Substitutions in a nanobody directed at a flavobacterial adhesin head domain

A tyrosine on a β-strand marks the site discussed here, with a lysine beside it and loops rich in glycine and asparagine nearby. The target is an auto-transporter adhesin head GIN domain-containing protein from unclassified Flavobacteriales, possibly one domain of it, and the binder is a nanobody (VHH). All structures are computed, and every verdict on binding comes from a predicted interface rather than a measurement.

Target sequence: MKKIGIIFIGLLMASPLFSQSDVRLSVCGKTTVEISSLDKCRSVEADQDGFKVYGFTVSFETADKKVIKFSLENNEILGDALEAIKKHQPTSIKLSNINLINAGGESVETSDVTIGLK

Starting nanobody: QVQLVESGGGLVQAGASLRLSCAASGSLDVYRILGVGWYRQAPGKQRELVAAIWDIDGDTNYADSVKGRFTISRDRAKNMVYLQMNSLKPEDTAVYYCNFVLSRRGLYTPSWGQGTQVTVSS

Predicted structure:
């Protein structure tokens, strides 16, 4: 993906990657969720209107210390990722490599997010 | 090479309704449409989101100031986007722009129209 936020305001040709977004990410509006609730809602959501997730990596550590990762091109924890979470019952998951887009068509840099699971 | 043309603006009294239209044409077939929306800009102010529809899940977003009064909709077959604006207030006065968020080869390219003026008098 090429992020091109080339619409510059000022003198410097600032990279679109220098944005420090205040947009926070959640799963269904929460940073801690019950694993059983993922059957009803598993959306990776921005906390501000006008932003949408188009991709992310979800990862977690199993009881035997192995890291499982899934890269998704959507805004929901679905498919093999959901089934792996149900199977391994991790106490948290990490969301990373988040492809967040604003309604103006610009990619927005975000920090990794840890979601507690119970 | 996508062109957007907004229409339907005008001068109206407070409490009136307007329906804005946005027609997209040109080389749309080479792009994936990720979302469509309406922004507005009043004189001396920054452009702000009014409403959006996201293709990935069909969800909509509205600015708090327009919730319950404005409705975004679209006709995918005709590449049309609409904004129904009810109970208009003087603070809705602005130039309204439509936007198609387009993707090609992994790059996101916003496409904007020239805008249509909405003026709401007391």
């Amino acid at each position: 993906m090429k992020k091109i936020g080339i619409i510059f305001i000022g003198l410097l040709m600032a990279s679109p990657l220098f944005s420090q977004s205040d947009v926070r990410l959640s799963v269904c509006g929460k940073t801690t969720v019950e694993i059983s609730s993922l059957d009803k809602c598993r959306s990776v959501e921005a906390d501000q209107d006008g932003f949408k997730v188009y991709g992310f990596t979800v990862s977690f550590e199993t009881a035997d210390k192995k890291v499982i990762k899934f890269s998704l091109e959507n805004n929901e924890i679905l498919g093999d990722a959901l089934e792996a979470i149900k199977k391994h019952q991790p106490t948290s998951i990490k969301l990373s490599n988040i492809n967040l887009i604003n309604a103006g068509g610009e990619s927005v840099e975000t920090s990794d997010v840890t979601i507690g699971l119970k | 090479q996508v062109q957007l043309v907004e229409s339907g603006g005008g001068l109206v009294q407070a409490g009136a309704s307007l329906r804005l239209s946005c027609a997209a044409s040109g080389s749309l077939d080479v792009y994936r449409i990720l979302g469509v929306g309406w922004y507005r800009q009043a004189p001396g102010k920054q452009r702000e989101l009014v409403a959006a529809i996201w293709d990935i899940d069909g969800d909509t977003n509205y600015a708090d100031s327009v919730k319950g009064r404005f409705t975004i909709s679209r006709d995918r077959a005709k590449n049309m986007v609409y904004l129904q604006m009810n109970s208009l207030k003087p603070e809705d006065t602005a130039v309204y722009y439509c936007n198609f968020v387009l993707s090609r080869r992994g790059l996101y390219t916003p496409s904007w129209g020239q805008g249509t003026q909405v003026t709401v008098s007391s």

Numbering is sequential along each chain and follows no antibody scheme. All substitutions are in the binder. Each variant is built on and compared with the working design, the best-ranked sequence up to that point.

I56T alters CDR2, where Ile56 rests against target Lys52, Tyr54, Asn74 and Asn75. The variant ranks worse than the starting design and yields no reliable pose. Threonine keeps the β-branch but is shorter and more polar, so it probably covers the target's tyrosine ring and lysine stem less well.

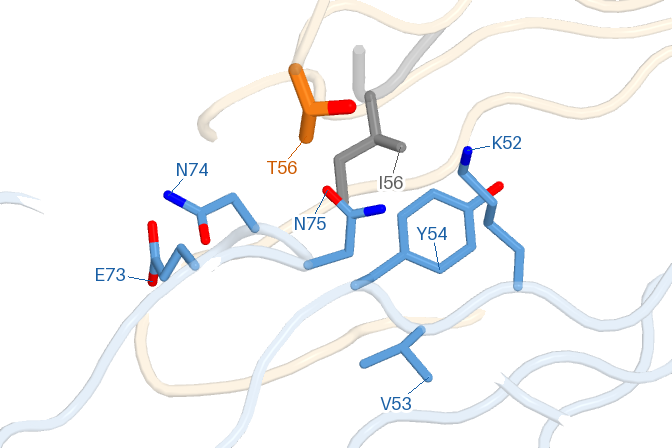
I56T near target Lys52, Tyr54, Asn74 and Asn75, with the old side chain gray, the new one orange and target residues blue. Here and below, any dashes link polar atoms that lie close in one sampled model; some don't hold up in repeat predictions, and the text doesn't count them.

Y108D+P110Q changes CDR3. Tyr108 hydrogen-bonds to target Asn99 and lies against it and Ile101, while Pro110 only grazes target Gly104 and Gly105. The pair is predicted to weaken binding greatly, and the complex cannot be modelled with confidence. A carboxylate beside Ile101 and a loop loosened by losing proline are both plausible causes.

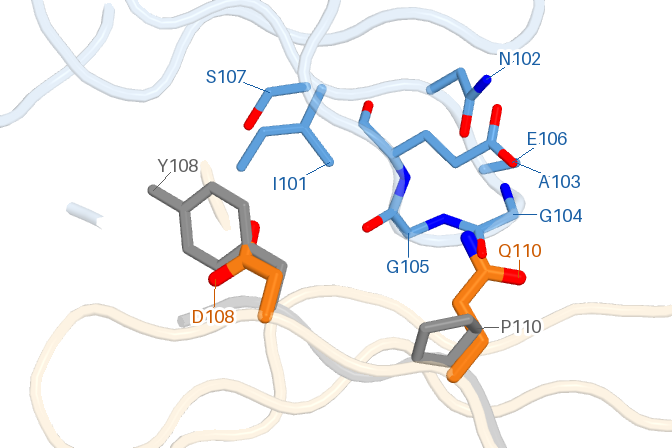
Y108D+P110Q laid onto the earlier pose, near target Ile101, Gly104 and Gly105.

W54I replaces a CDR2 tryptophan that spreads across target Gly50, Phe51, Lys52, Tyr54, Asn102 and Ala103. It scores far below the working design, with no dependable pose. Isoleucine is hydrophobic too, but presumably cannot cover this patch as a flat ring does.

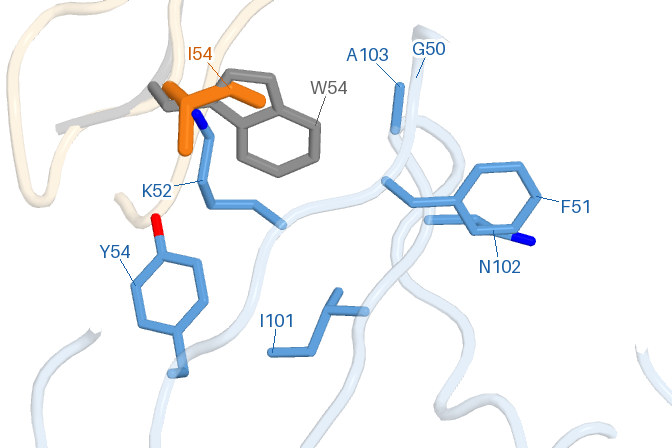
W54I laid onto the earlier pose, among target Gly50, Lys52, Tyr54 and Ala103.

Next door, D55W replaces an aspartate that just brushes target Tyr54. This variant underperforms badly in silico, and its placement is uncertain. So little direct contact is at stake that the likelier explanation is an indole crowding or reshaping CDR2.

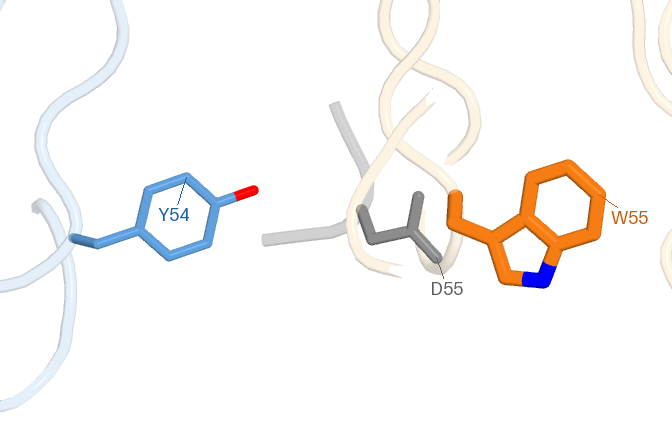
D55W laid onto the earlier pose, beside target Tyr54.

N61H acts on CDR2 Asn61, which touches target Asp49 and hydrogen-bonds to the Gly50 backbone. The variant ranks better and becomes the working design. His61 lies against target Gly50 and Ala103, and the pose shifts: binder Asp55 gains a backbone hydrogen bond to target Tyr54, and binder Trp54 and Leu107 reach target Ile101. In the framework, Lys67 loses its salt bridge to target Asp49, and Tyr39 loses contacts with target Ala103 and Gly104. The flat imidazole may suit these small residues, although the altered seating could matter as much.

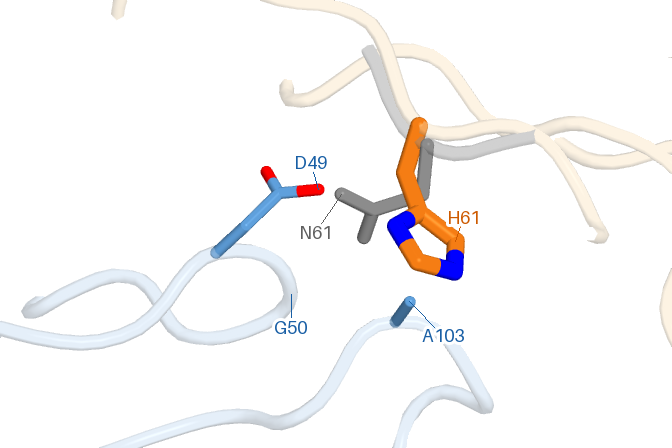
N61H near target Asp49, Gly50 and Ala103, with the old binder laid onto the new pose.

D55S tests Asp55 now that its backbone bonds to target Tyr54. The substitution is predicted to weaken binding. Ser55 keeps no stable contact, and binder Ile56 and Asp57 stop packing against target Lys52, although Asp59 begins to. Since the lost bond belongs to the main chain, the side chain probably acts through the loop's shape.

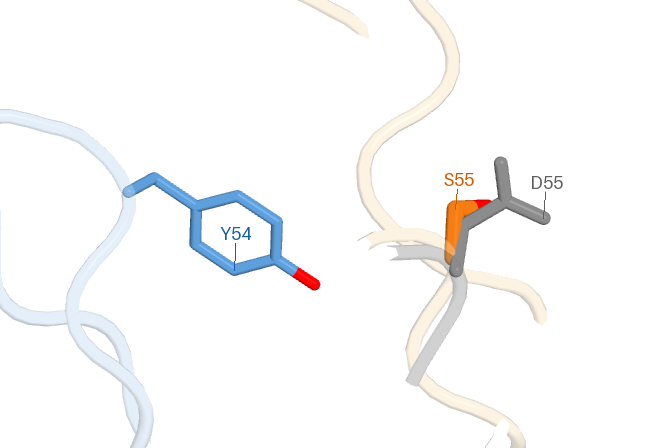
D55S beside target Tyr54.

W54F+D55T changes both the broadly packed Trp54 and the backbone-bonded Asp55. It outperforms the working design by a wide margin in silico and replaces it. Phe54 retains target Gly50, Lys52, Tyr54, Asn102 and Ala103 but gives up Phe51 and Ile101. Thr55 keeps the backbone bond to target Tyr54, and binder Ile56 adds its own. Binder Leu34 meets target Ile101, and Asp59 packs against target Lys52. A smaller ring and a strand-favoring threonine may let CDR2 sit closer, but their contributions cannot be separated.

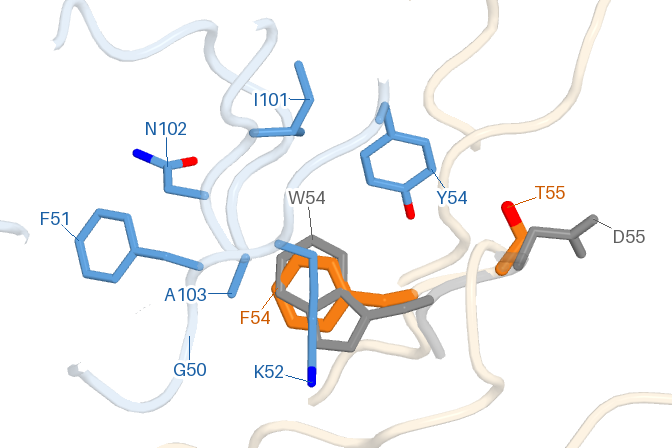
W54F+D55T among target Gly50, Lys52, Tyr54, Asn102 and Ala103.

In CDR3, V101I+L107E replaces Val101, which touches target Gly105, and Leu107, which touches target Ile101. The variant scores below the working design. Binder Ile101 still meets Gly105, but Glu107 finds no lasting partner. Trading a hydrophobic contact for a charge may be the cost, even though binder Tyr108 regains target Asn99 and Ile101; the added bulk at position 101 could also contribute.

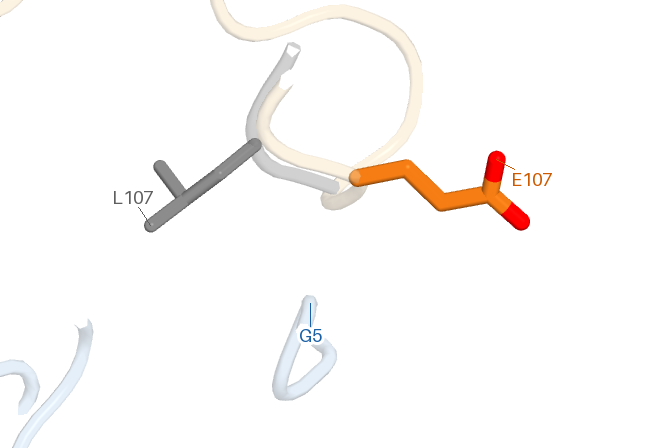
L107E with target Gly5, the old binder laid onto the new pose.

G35L adds a side chain in CDR1, where Gly35 has no consistent target contact. It is predicted to strengthen binding and is carried forward. Leu35 reaches target Ala103 and Gly105, probably filling space that these small residues leave open. Binder Tyr108 recovers its hydrogen bond to target Asn99 and its packing against Ile101, while binder Leu34 leaves that isoleucine.

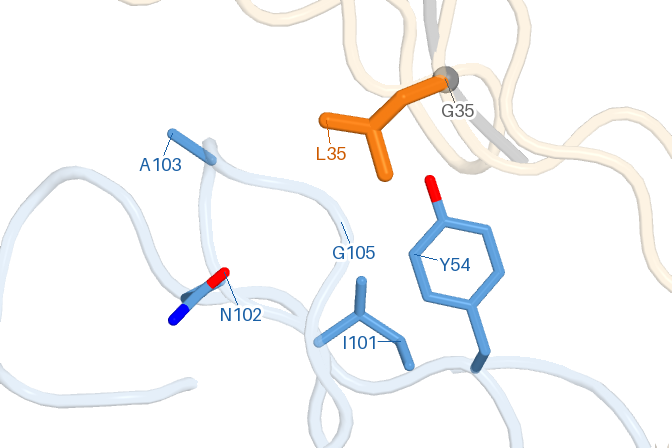
G35L near target Ile101, Ala103 and Gly105.

F54M exchanges the ring that lies on target Gly50, Lys52, Tyr54, Asn102 and Ala103 for a flexible thioether chain. The variant ranks far worse, and no convincing pose emerges. Together with W54I, this suggests that hydrophobicity alone is insufficient here.

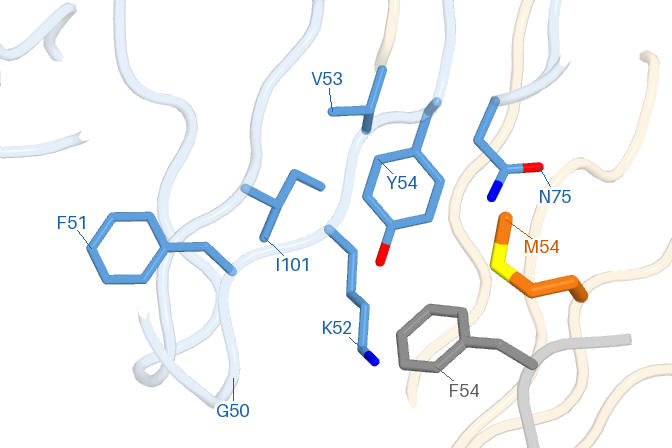
F54M near target Gly50, Lys52 and Tyr54.

F54N puts a small amide in place of the same ring. Predicted binding weakens sharply, and the binder cannot be placed reliably. Asparagine is probably too short and polar to cover the patch.

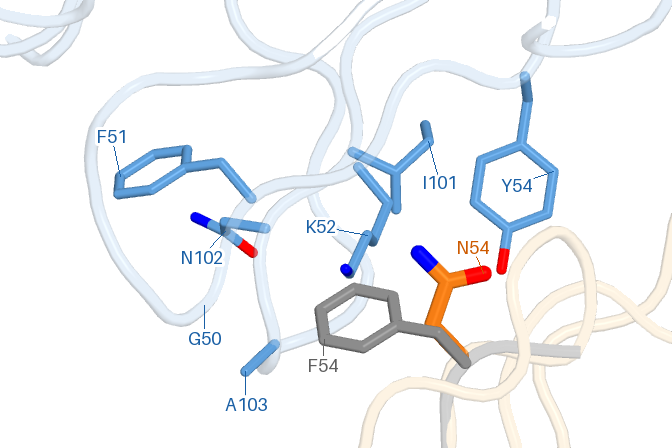
F54N laid onto the earlier pose, among target Gly50, Lys52, Tyr54 and Ala103.

F54Y adds a hydroxyl to that ring. It underperforms the working design in silico. The new tyrosine hydrogen-bonds to the backbone of target Gly50 and Ala103 but no longer packs against target Tyr54, and binder His61 loses Gly50. Binder Arg32 and Leu34 gain contacts with target Glu73 and Ile101, respectively. The ring appears to preserve the pose, while accommodating the hydroxyl may cost more than its bonds return.

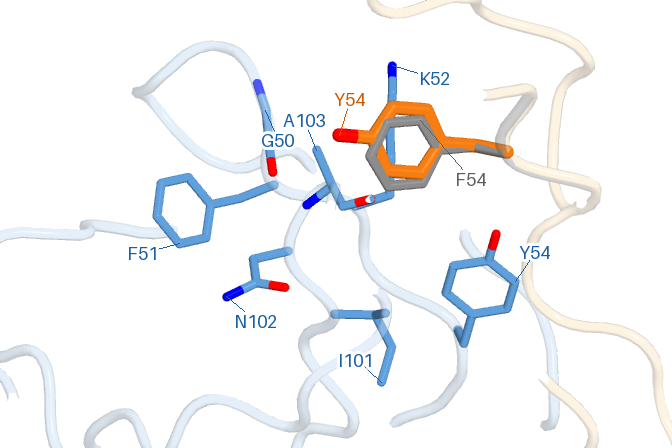
F54Y near target Gly50, Tyr54 and Ala103, with the old binder laid onto the new pose.

F54D places a carboxylate on the patch that Phe54 covers. It scores far below the working design and gives no trustworthy pose. Despite the nearby target Lys52, losing the ring and partly burying a charge are likely to be expensive.

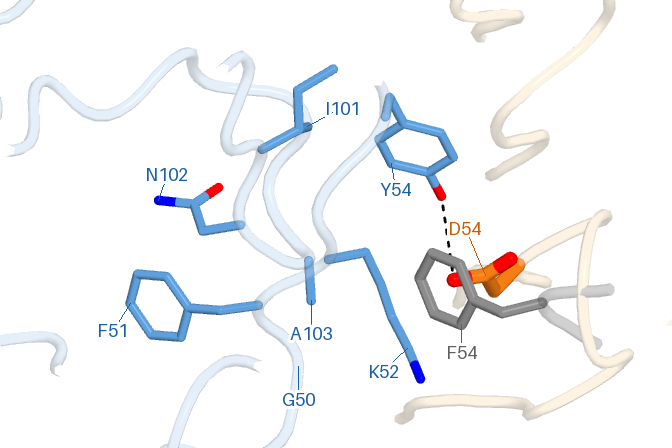
F54D laid among target Gly50, Lys52, Tyr54 and Ala103.

D59W replaces a CDR2 aspartate that packs against target Lys52 and forms a salt bridge with it. The result is a large drop in rank. Trp59 still touches the lysine but cannot pair with its charge, which probably explains much of the loss. Binder His61 also loses target Gly50, and Tyr108 its bond to target Asn99; added packing on target Ile101 and Gly104 does not compensate.

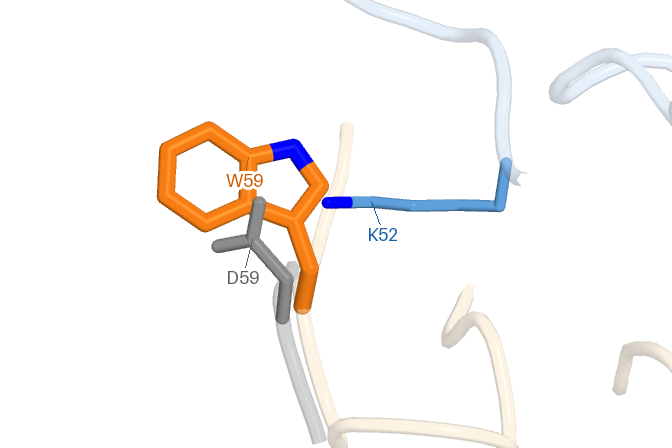
D59W beside target Lys52.

L34I changes CDR1 Leu34, which lies against target Tyr54 and bonds to it through the backbone. The variant ranks about level with the working design, which is retained. Ile34 preserves both interactions, suggesting that either aliphatic shape fits. Binder Arg32 stops packing on that tyrosine, and Asp59 approaches the like-charged target Asp49, with no evident net effect.

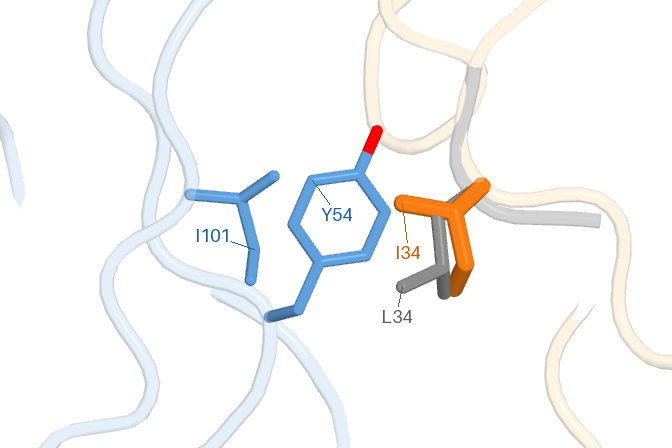
L34I near target Tyr54 and Ile101.

L34F+D57S alters the same leucine together with CDR2 Asp57, which packs against target Lys52 and also forms a salt bridge to it. A large weakening of binding is predicted, and the pose is unresolved. Crowding at target Tyr54, loss of the charge pair, or both could be responsible.

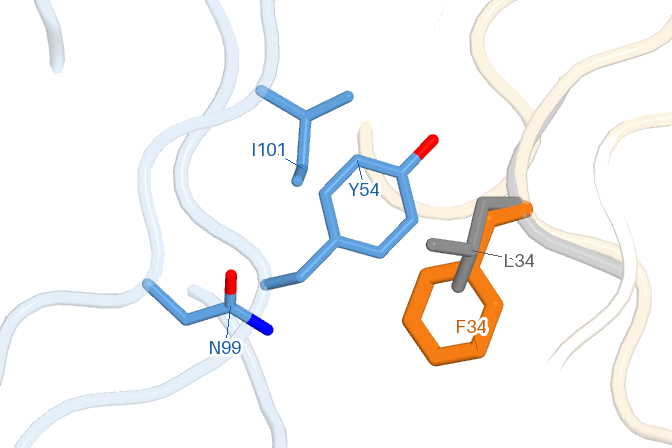
L34F from this variant, laid onto the earlier pose near target Tyr54, Asn99 and Ile101.

V101E introduces a charge where CDR3 Val101 touches target Gly105. The variant ranks worse. Glu101 keeps that contact, so the contacts do not explain the result. A carboxylate may be costly to desolvate beside a glycine loop that offers no countercharge.

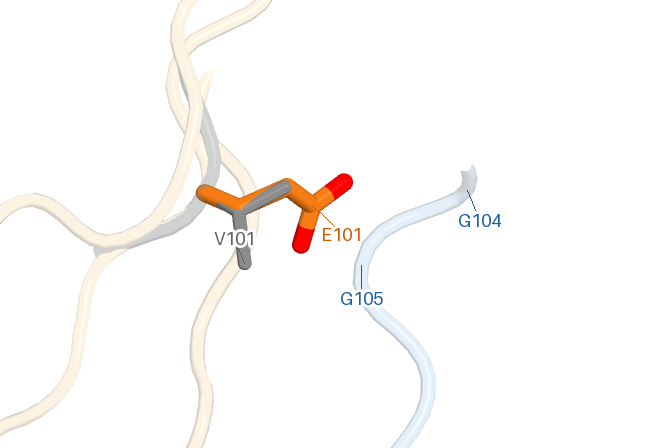
V101E beside target Gly104 and Gly105.

L34K+I56L changes two residues that pack against target Tyr54 and bond to it through their backbones; Ile56 also touches target Lys52, Asn74 and Asn75. The pair scores below the working design. In a shifted pose, Lys34 keeps the leucine's interactions, but Leu56 retains only packing on target Tyr54 and Asn75. Binder Arg32 loses target Tyr54 and Glu73, while Phe54 gains target Phe51 and His61 bonds to target Asp49. Poorer contact around the tyrosine is a likely cause, though neither substitution is isolated.

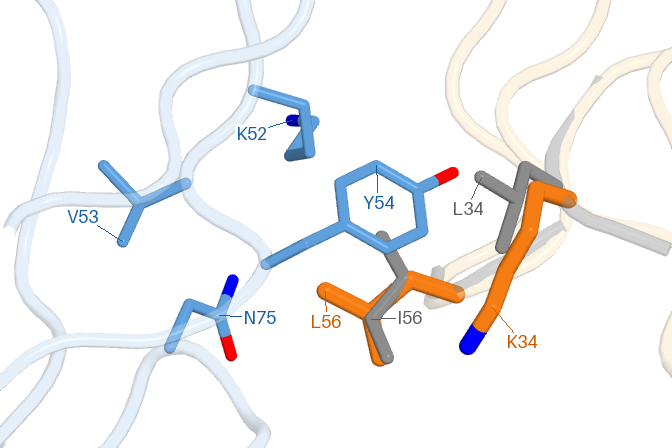
L34K+I56L near target Lys52, Tyr54 and Asn75, with the old binder laid onto the new pose.

R32S+D57Y replaces CDR1 Arg32, which lies on target Tyr54 and hydrogen-bonds to the backbone there and at Glu73, along with Asp57, the salt-bridge partner of target Lys52. It underperforms markedly in silico. Ser32 has no persistent contact, whereas Tyr57 packs against target Lys52, Tyr54 and Asn75 and bonds to the Val53 backbone. The pose moves, and binder Thr55 and Ile56 lose their backbone bonds to target Tyr54. The new packing apparently cannot repay the lost polar interactions, whichever substitution matters more.

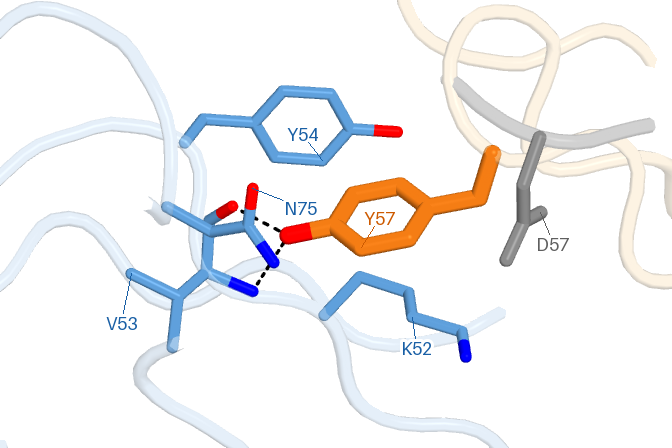
D57Y from this variant, near target Lys52, Val53, Tyr54 and Asn75, with the old binder laid onto the new pose.

The best design overall is G35L+W54F+D55T+N61H, which ranks far better than the starting nanobody and has a confidently predicted interface.

Final sequence: QVQLVESGGGLVQAGASLRLSCAASGSLDVYRILLVGWYRQAPGKQRELVAAIFTIDGDTHYADSVKGRFTISRDRAKNMVYLQMNSLKPEDTAVYYCNFVLSRRGLYTPSWGQGTQVTVSS

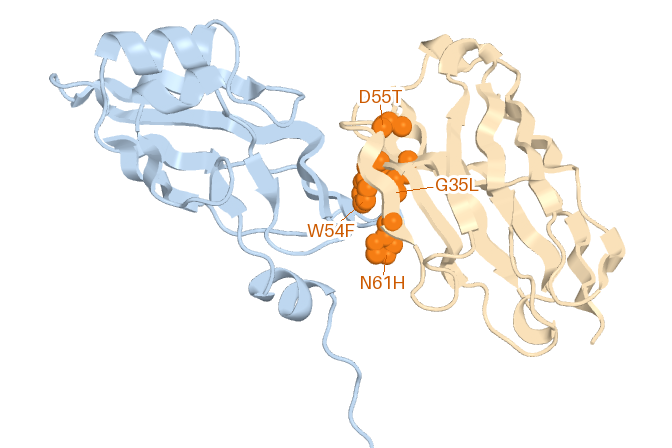
The final complex, with the target pale blue, the binder pale orange and side chains that differ from the start as orange spheres.

The predictions favor a binder that surrounds target Tyr54, with backbone hydrogen bonds from positions 34, 55 and 56 and packing from Arg32, Ile56 and a leucine or isoleucine at 34. Binder position 54 calls for an aromatic ring, and phenylalanine accompanied by Thr55 ranks best. Target Lys52 is best met by aspartates at 57 and 59, with the single-substitution evidence coming from 59. The small target residues Gly50, Ala103 and Gly105 suit uncharged packing from binder His61, Leu35 and Val101, while Tyr108 covers target Ile101 and bonds to Asn99.

The same predictions argue against nonaromatic residues or an added hydroxyl at binder position 54, serine or tryptophan at 55, threonine at 56 and loss of the acid at 59. They also disfavor new carboxylates in CDR3, although only the one at 101 is tested alone. Additional hydrogen bonds or bulk do not appear to help when they displace the existing contacts with target Tyr54 and Lys52.